The target is immunity protein 8 of a polymorphic toxin system from Pasteurellaceae.

Target sequence: MLIFAELKRIDFNGYILNKDEAQIAILNSSYFISLCLSIGEKGKEGADFFNVDIFNTGWVREKKMVFGGNSFIFDDFDDFDDIEKYIKEFIGSIYGDSWSDVLIKLRRYFLWEYEDYQCID

Starting nanobody (VHH): QLQLVESGGGLVQAGGSMRLSCAASGSDIGYVVGWHRQAPGKQRELVAAINGDRTFYDDSVKGRFTISRDNTKNTVYLQMNSLKVEDTAVYYCARDDFEGESDIGYWGQGTQVTVSS

Modelled complex:
């Protein structure tokens, strides 16, 4: 039976503390938002935590060089709800035969909270 | 020192219209300006925001409220049409201070909007 990933919650890590601030930030020509994603199995309780950064092309132009690990470029969005929808739909397309399989796929895009922390607790 | 002063609030009948103004003094009003509101007993919420020709509206006000900006007067406006009792709140304008650690750094004192049935 296939197991699908599901975005359970988005929280904010860093200077932007809530969704209203994020909504203001994406209207700027240059923005950067650090997110914490709670991702778990569709139809079940529980989640693992992942970090991801989002920014636009204006931010890239300002910095000139950006290390792209665990990040997404969102450009020309005026409504943060649409960004959340894209993230939710992307995560929801990830599946596997077990949570371990799904987790391996998620870690290609998102920084898992326990990335270097295996087989304990 | 940037100061933001909201004006244009008051009492209006449901279905009516009102225009709020946010005038800046001391420096430019800035790039991104938002209108927020706080109803009694509720948390402050973003209603609309503007940066140049880019705008955002909360779903509760889409099609009824219009945000606009006049840089020559250093002023941002919120045109509120088809007002509902649920729109009753203190309305605040705020400027995004995107530089550094703060994203919303400057707030006005607020203007009361009361919509009666």
């Amino acid at each position: 039976m296939l197991i699908f990933a599901e975005l359970k919650r988005i929280d904010f890590n860093g200077y932007i503390l809530n969704k209203d601030e994020a909504q203001i930030a994406i209207l700027n020509s240059s923005y950067f938002i650090s997110l914490c994603l709670s991702i778990g199995e569709k139809g079940k309780e529980g989640a693992d935590f992942f970090n991801v950064d989002i920014f636009n092309t204006g931010w890239v132009r300002e910095k000139k060089m950006v290390f792209g690990g665990n990040s997404f470029i969102f450009d020309d969005f005026d409504d943060f709800d649409d960004i959340e929808k894209y993230i939710k739909e992307f995560i929801g397309s990830i599946y596997g035969d077990s949570w371990s399989d799904v987790l391996i796929k998620l870690r290609r895009y998102f920084l898992w909270e326990y990335e270097d922390y295996q087989c304990i607790d | 020192q940037l100061q933001l002063v909201e004006s244009g609030g008051g009492l209006v009948q449901a279905g009516g219209s009102m225009r709020l103004s946010c005038a800046a003094s001391g420096s430019d009003i800035g790039y991104v300006v938002g209108w927020h509101r706080q109803a009694p007993g509720k948390q402050r919420e973003l209603v609309a925001a503007i940066n140049g020709d880019r705008t955002f509206y909360d779903d509760s006000v889409k099609g009824r409220f219009t945000i606009s900006r006049d840089n020559t007067k250093n002023t941002v406006y919120l045109q509120m049409n088809s007002l509902k009792v649920e729109d009753t709140a203190v309305y605040y304008c705020a400027r995004d201070d995107f530089e550094g650690e703060s994203d919303i750094g400057y707030w006005g004192q607020g203007t009361q909007v009361t919509v009666s049935s």

All the structures and binding effects here come from computation, not from measurement.

## Variant 1: Val32→Leu + Glu101→Ser

Against the parent, for now the starting nanobody, Val32→Leu + Glu101→Ser is predicted to be far worse. With each chain numbered sequentially, the binder's Val32 lies in CDR1 and packs against target Ile24, Leu27 and Asn28, while Glu101 in CDR3 rests on target Tyr15. Leucine may crowd the first site and serine may fall short of the second, but the variant has no reliable pose to check this against.

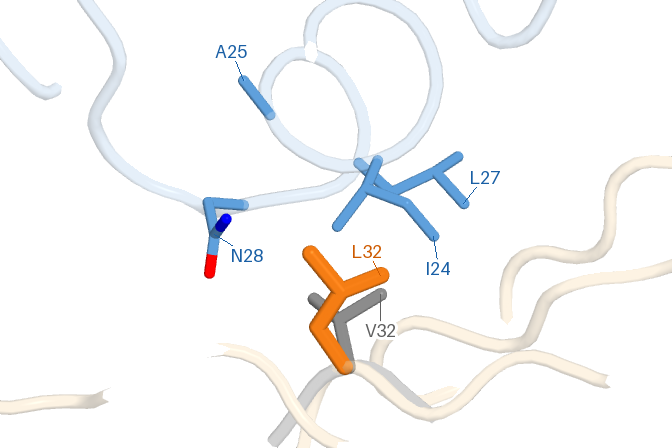
Val32→Leu laid onto the parent's pose near target Ile24, Leu27 and Asn28, with the old side chain gray, the new one orange and target residues blue. In every panel, a dashed line is a polar contact in that particular model; the description keeps to bonds found in a majority of the models.

## Variant 2: Val32→Ile + Glu101→Phe

Following Val32→Ile + Glu101→Phe, the modelled complex is far less stable. Isoleucine keeps valine's branching and adds just one carbon, and phenylalanine could in principle stack on target Tyr15. Even so, no convincing binding mode emerges, and either substitution could be responsible.

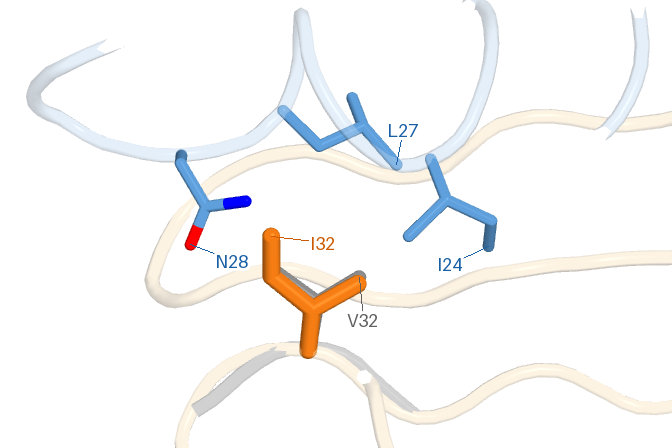
Val32→Ile overlaid on the parent's pose, beside target Ile24, Leu27 and Asn28.

## Variant 3: Ala49→Val + Ile50→Leu

If tested, Ala49→Val + Ile50→Leu is expected to come out far behind the parent. Both CDR2 residues only graze target Leu27, with Ala49 also near target Ile24. Such light contacts don't explain why the variant cannot be placed with confidence, though there may be little room here for a different shape.

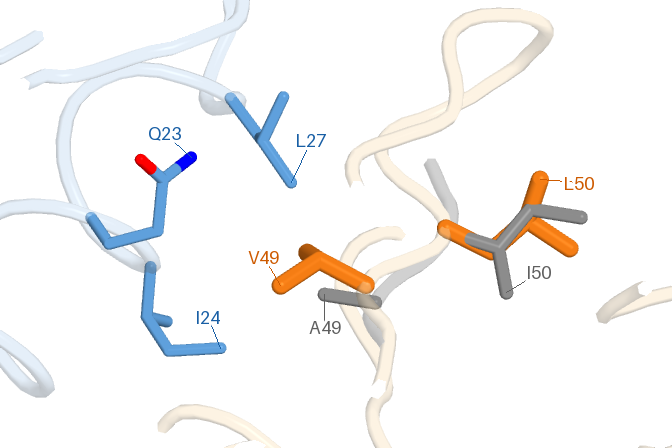
Ala49→Val + Ile50→Leu on the parent's pose, with target Gln23, Ile24 and Leu27.

## Variant 4: Thr55→Ser + Ile104→Leu

I'd call Thr55→Ser + Ile104→Leu a predicted loss for binding. In CDR2, serine brushes target Asp78 just as threonine does. In CDR3, leucine just reaches target Ile24, where isoleucine has no steady contact.

The larger change is next to position 55: binder Arg54 loses its hydrogen bonds to the backbone of target Ile26 and Leu27, and packs against target Asp78 instead of Leu27. That shift probably contributes, so even conservative substitutions deserve a look at their neighbors.

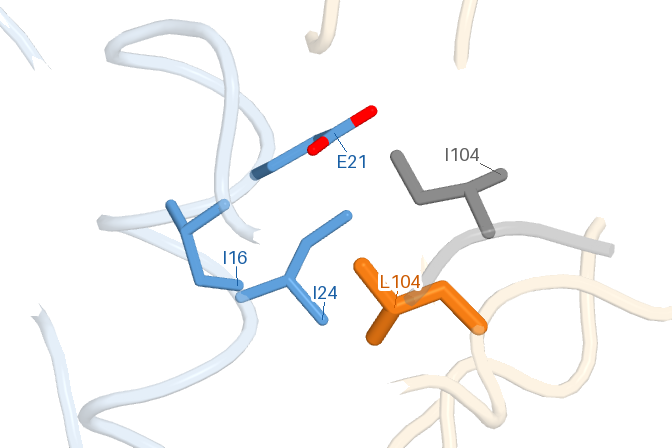
Ile104→Leu with target Ile16, Glu21 and Ile24.

## Variant 5: Asn51→His + Phe98→His

After Asn51→His + Phe98→His, the nanobody is predicted to bind much more loosely. In the parent, CDR2's Asn51 hydrogen-bonds to the backbone of target Leu27, and CDR3's Phe98 lies against target Ala25. Histidine could spoil the geometry of that bond and is a more polar partner for alanine, but the variant's pose is too uncertain to say.

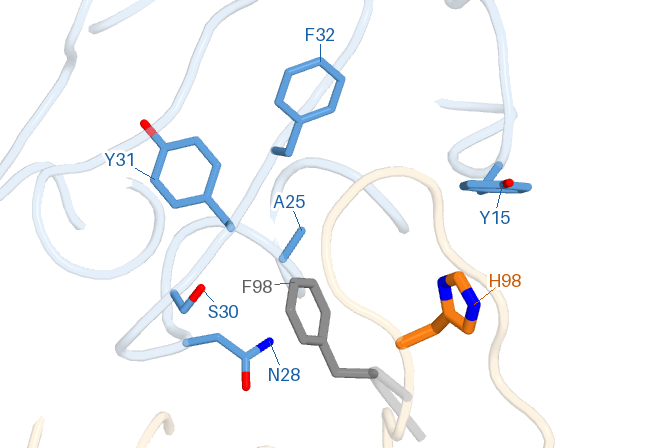
Phe98→His laid onto the parent's pose, near target Tyr15, Ala25 and Asn28.

## Variant 6: Val32→Phe + Phe56→Tyr

The Val32→Phe + Phe56→Tyr form has a much weaker predicted grip. It finds no dependable pose, and I suspect a ring is too bulky for the space valine fills against target Ile24, Leu27 and Asn28. The other substitution adds only a hydroxyl to CDR2's Phe56, which contacts target Gln23 and Asp79.

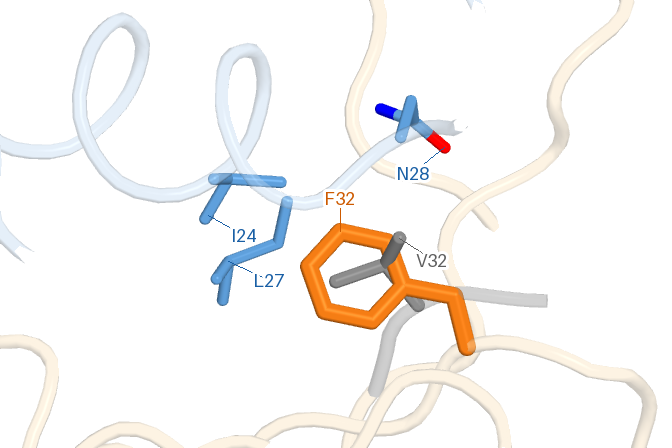
Val32→Phe beside target Ile24, Leu27 and Asn28.

## Variant 7: Glu101→Leu + Asp103→Met

Compared with the parent, Glu101→Leu + Asp103→Met computes as far worse. Binder Asp103 sits near the like-charged target Glu21, so removing its charge looks reasonable. However, the pair also replaces the glutamate resting on target Tyr15 and makes CDR3 considerably more hydrophobic. With no trustworthy pose, these effects cannot be separated.

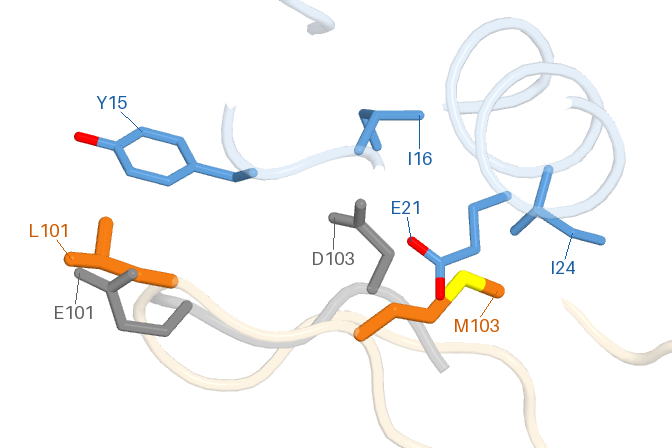
Glu101→Leu + Asp103→Met with target Tyr15, Ile16, Glu21 and Ile24.

## Variant 8: Val32→Leu + Ile104→Arg

With Val32→Leu + Ile104→Arg, the complex is predicted to be much less stable. Arginine brings a long, charged side chain to a binder position with no steady target contact, and the model settles on no clear arrangement. Every variant so far that enlarges binder Val32 fares badly, which suggests a tight space, although each carries a second substitution.

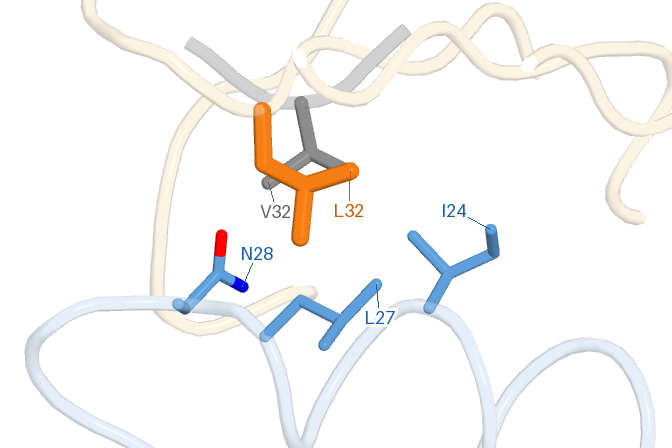
Val32→Leu next to target Ile24, Leu27 and Asn28.

## Variant 9: Asn51→Pro + Phe56→Tyr

In a test, Asn51→Pro + Phe56→Tyr would be expected to trail the parent by a wide margin. Proline has no donor to replace asparagine's hydrogen bond to the target Leu27 backbone, and it may distort CDR2. That makes it a likelier cause than the tyrosine, though there is no firm pose to confirm it.

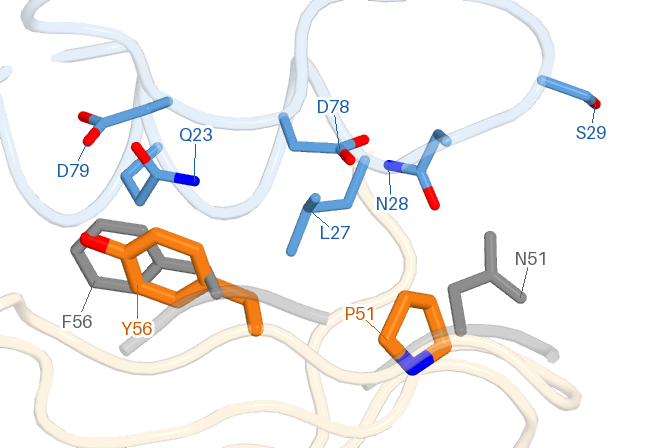
Asn51→Pro + Phe56→Tyr with target Gln23, Leu27, Asn28 and Asp79.

## Variant 10: Phe98→Tyr + Glu101→Phe

I'd rate Phe98→Tyr + Glu101→Phe a heavy loss in predicted binding. It adds a hydroxyl to the binder ring lying on target Ala25, and puts a rigid ring in place of the flexible acid by target Tyr15. The docking becomes unreliable, perhaps because CDR3 cannot accommodate the extra bulk.

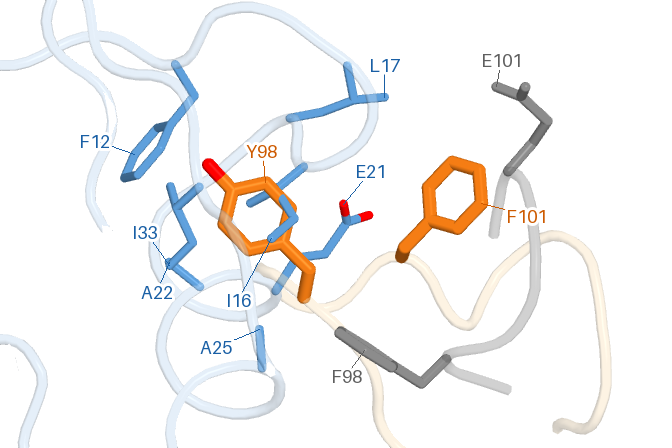
Phe98→Tyr + Glu101→Phe overlaid on the parent's pose, near target Ile16, Glu21 and Ala25.

## Variant 11: Arg54→Gln + Phe56→Met

After Arg54→Gln + Phe56→Met, binding is expected to be far looser. Binder Arg54 hydrogen-bonds to the backbone of target Ile26, Leu27 and Phe77 and forms a salt bridge with target Asp78. Glutamine, shorter and neutral, is unlikely to do all that, while methionine gives up the flat ring against target Gln23 and Asp79. No credible pose remains.

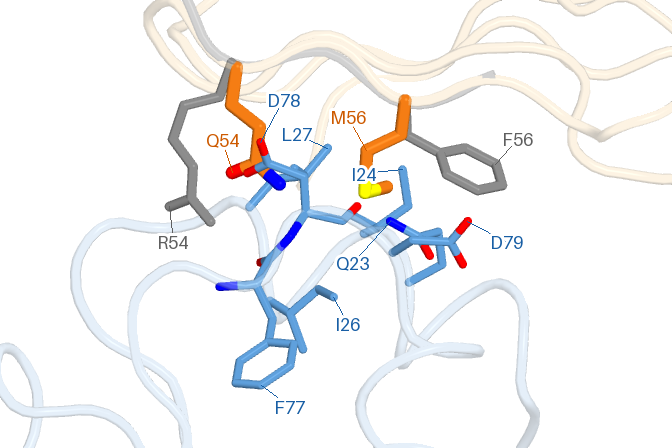
Arg54→Gln + Phe56→Met on the parent's pose, with target Gln23, Ile26, Leu27, Phe77, Asp78 and Asp79.

## Variant 12: Arg54→Ile + Glu101→Phe

The Arg54→Ile + Glu101→Phe form is modelled as holding the target far less tightly. An isoleucine side chain can supply neither arginine's hydrogen bonds nor its salt bridge. That is a plausible cause, but the placement is uncertain, and Glu101→Phe also appears in variants 2 and 10.

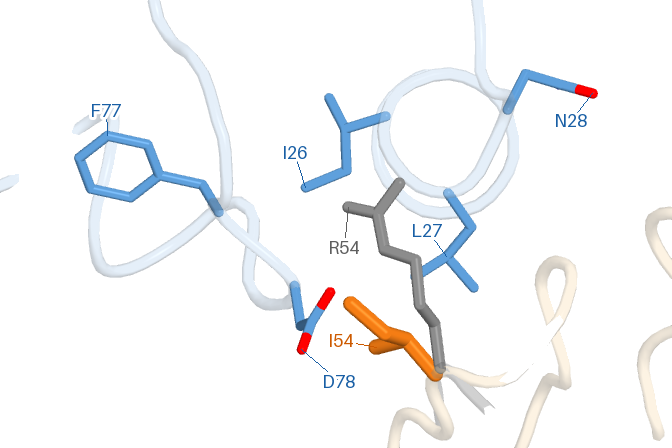
Arg54→Ile laid onto the parent's pose, near target Ile26, Leu27, Phe77 and Asp78.

## Variant 13: Tyr31→Thr + Phe56→Gln

For Tyr31→Thr + Phe56→Gln, the prediction is far worse than for the parent. Tyr31 in CDR1 only skims target Asn28, whereas binder Phe56 packs against target Gln23 and Asp79. Trading the latter ring for a flexible amide seems the costlier change, although no well-defined complex is available to show it.

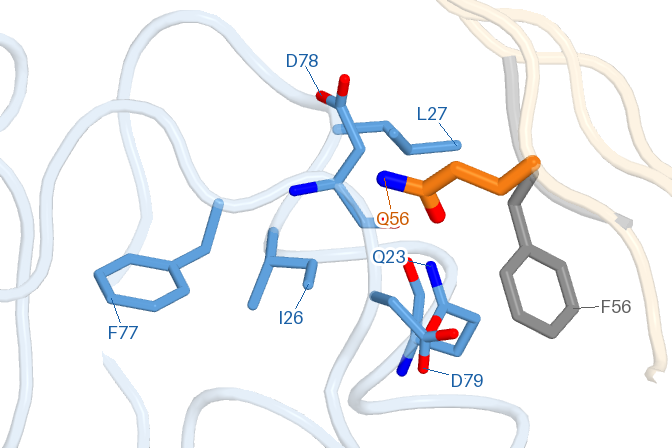
Phe56→Gln overlaid on the parent's pose, beside target Gln23, Leu27 and Asp79.

## Variant 14: Phe98→Ile + Asp103→Met

Following Phe98→Ile + Asp103→Met, the predicted complex is more stable. Binder Ile98 keeps the contact with target Ala25, adds packing against target Tyr15 and Asn28, and hydrogen-bonds to Asn28 through its backbone. Methionine removes the negative charge near target Glu21 and lies against target Ile16 and Ile24, plausibly exchanging repulsion for hydrophobic contact.

Elsewhere, binder Tyr31 settles against target Asn28, binder Glu101 reaches target Trp59, and binder Asp96 now bonds to target Asn28 through its backbone instead. Binder Val32 loses target Ile24, and binder Arg54 loses its hydrogen bond to target Leu27.

Asp103→Met is also in variant 7, so the accompanying substitution evidently matters. Both substitutions are carried forward as the new parent.

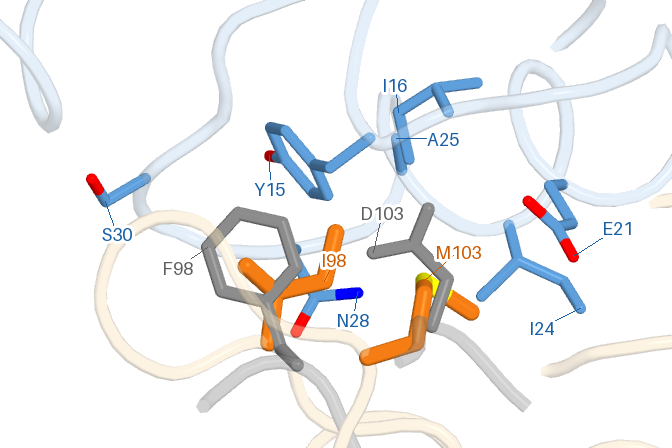
Phe98→Ile + Asp103→Met with target Tyr15, Ile16, Glu21, Ile24, Ala25 and Asn28.

## Variant 15: Tyr31→Ser + Asp96→Phe

If tested, Tyr31→Ser + Asp96→Phe is expected to come out far ahead of the parent. Serine gives up tyrosine's packing against target Asn28. In CDR3, Phe96 contacts target Ile24 as the aspartate does, but without the backbone hydrogen bond to target Asn28.

Binder Val32 regains target Ile24, and binder Ile98 moves onto it, leaving target Tyr15 and Ala25. Binder Glu101 picks up target Phe32. My reading is that surrounding target Ile24 with nonpolar side chains, in place of a carboxylate that is costly to bury, outweighs the lost contacts. The smaller serine may also make room, so the credit goes to the pair, and this variant becomes the parent.

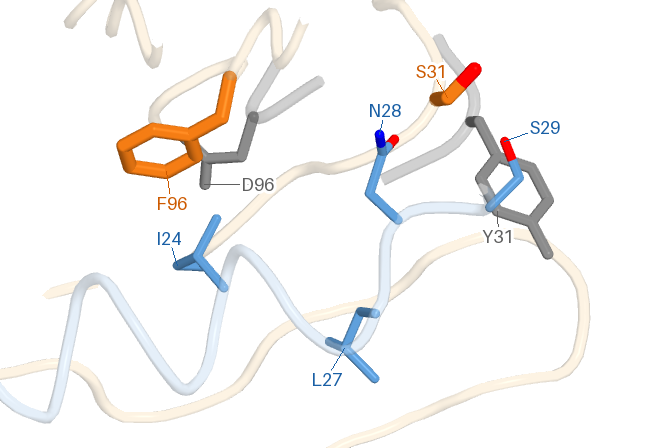
Tyr31→Ser + Asp96→Phe with target Ile24, Leu27, Asn28 and Ser29.

## Variant 16: Arg54→Leu + Phe56→Leu

I'd call Arg54→Leu + Phe56→Leu a large predicted setback for binding. Binder Leu54 only grazes target Leu27, and the hydrogen bonds to the target Ile26 and Phe77 backbone disappear along with the salt bridge to target Asp78. Binder Leu56 keeps target Gln23 but swaps Asp79 for Leu27.

Binder Val32 also loses its packing against target Ile24, Leu27 and Asn28, suggesting that these CDR2 residues help seat the rest of the interface. The parent stays.

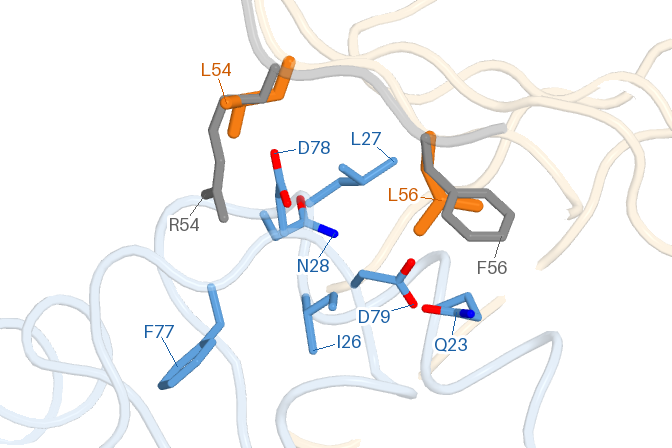
Arg54→Leu + Phe56→Leu with target Gln23, Ile26, Leu27, Phe77, Asp78 and Asp79.

## Variant 17: Ile29→Ala + Phe56→Tyr

After Ile29→Ala + Phe56→Tyr, the nanobody is predicted to bind about as before. Position 29 in CDR1 has no steady target contact with either side chain. Binder Tyr56 meets target Gln23 and Asp79 just as phenylalanine does, and binder Ile98 regains target Ala25.

Tyrosine therefore looks tolerated, which points toward the other substitutions in variants 6 and 9, though those have a different parent. Neither substitution is kept.

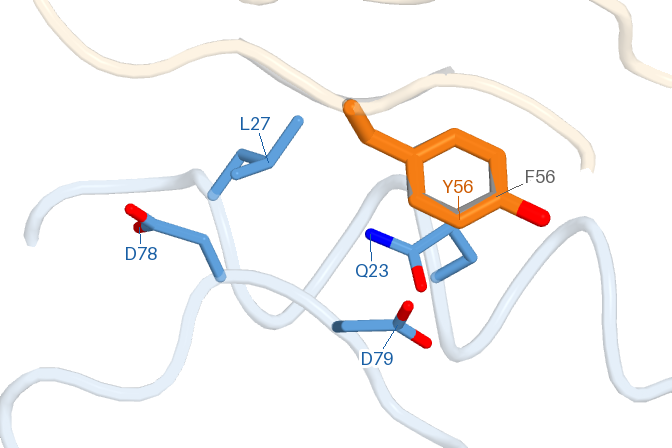
Phe56→Tyr beside target Gln23, Leu27, Asp78 and Asp79.

## What the predictions favor

The best design overall is variant 15, which carries Tyr31→Ser + Asp96→Phe + Phe98→Ile + Asp103→Met. It is predicted to be far better than the start, with a confidently modelled interface.

Final sequence: QLQLVESGGGLVQAGGSMRLSCAASGSDIGSVVGWHRQAPGKQRELVAAINGDRTFYDDSVKGRFTISRDNTKNTVYLQMNSLKVEDTAVYYCARFDIEGESMIGYWGQGTQVTVSS

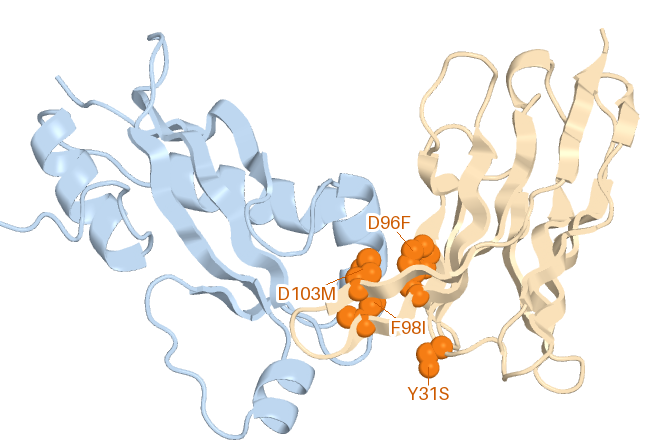
The whole final complex, with the target pale blue, the binder pale orange and the side chains that differ from the start as orange spheres.

The predictions favor nonpolar cover for the target helix around Ile24, supplied by binder Val32, Phe96, Ile98 and Met103. Framework Leu46 joins them and makes a backbone hydrogen bond to target Asp20. In the final model, binder Met103 also reaches target Tyr15, Ile16, Glu21 and Ala25.

In CDR2 they favor specific polar contacts: Asn51 bonding to the target Leu27 backbone, and Arg54 engaging target Asp78 and the backbone of Ile26 and Phe77. Binder position 56 suits an aromatic ring against target Gln23 and Asp79, and framework Lys62 forms a salt bridge with that aspartate.

They argue against acids at binder positions 96 and 103, a larger residue at 32, and changing Ala49 and Ile50 together. Replacing binder Asn51, Arg54 or Glu101 also goes with large predicted losses, so extra hydrophobicity does not help everywhere. Since the substitutions all come in pairs, each of these single-position preferences remains an inference.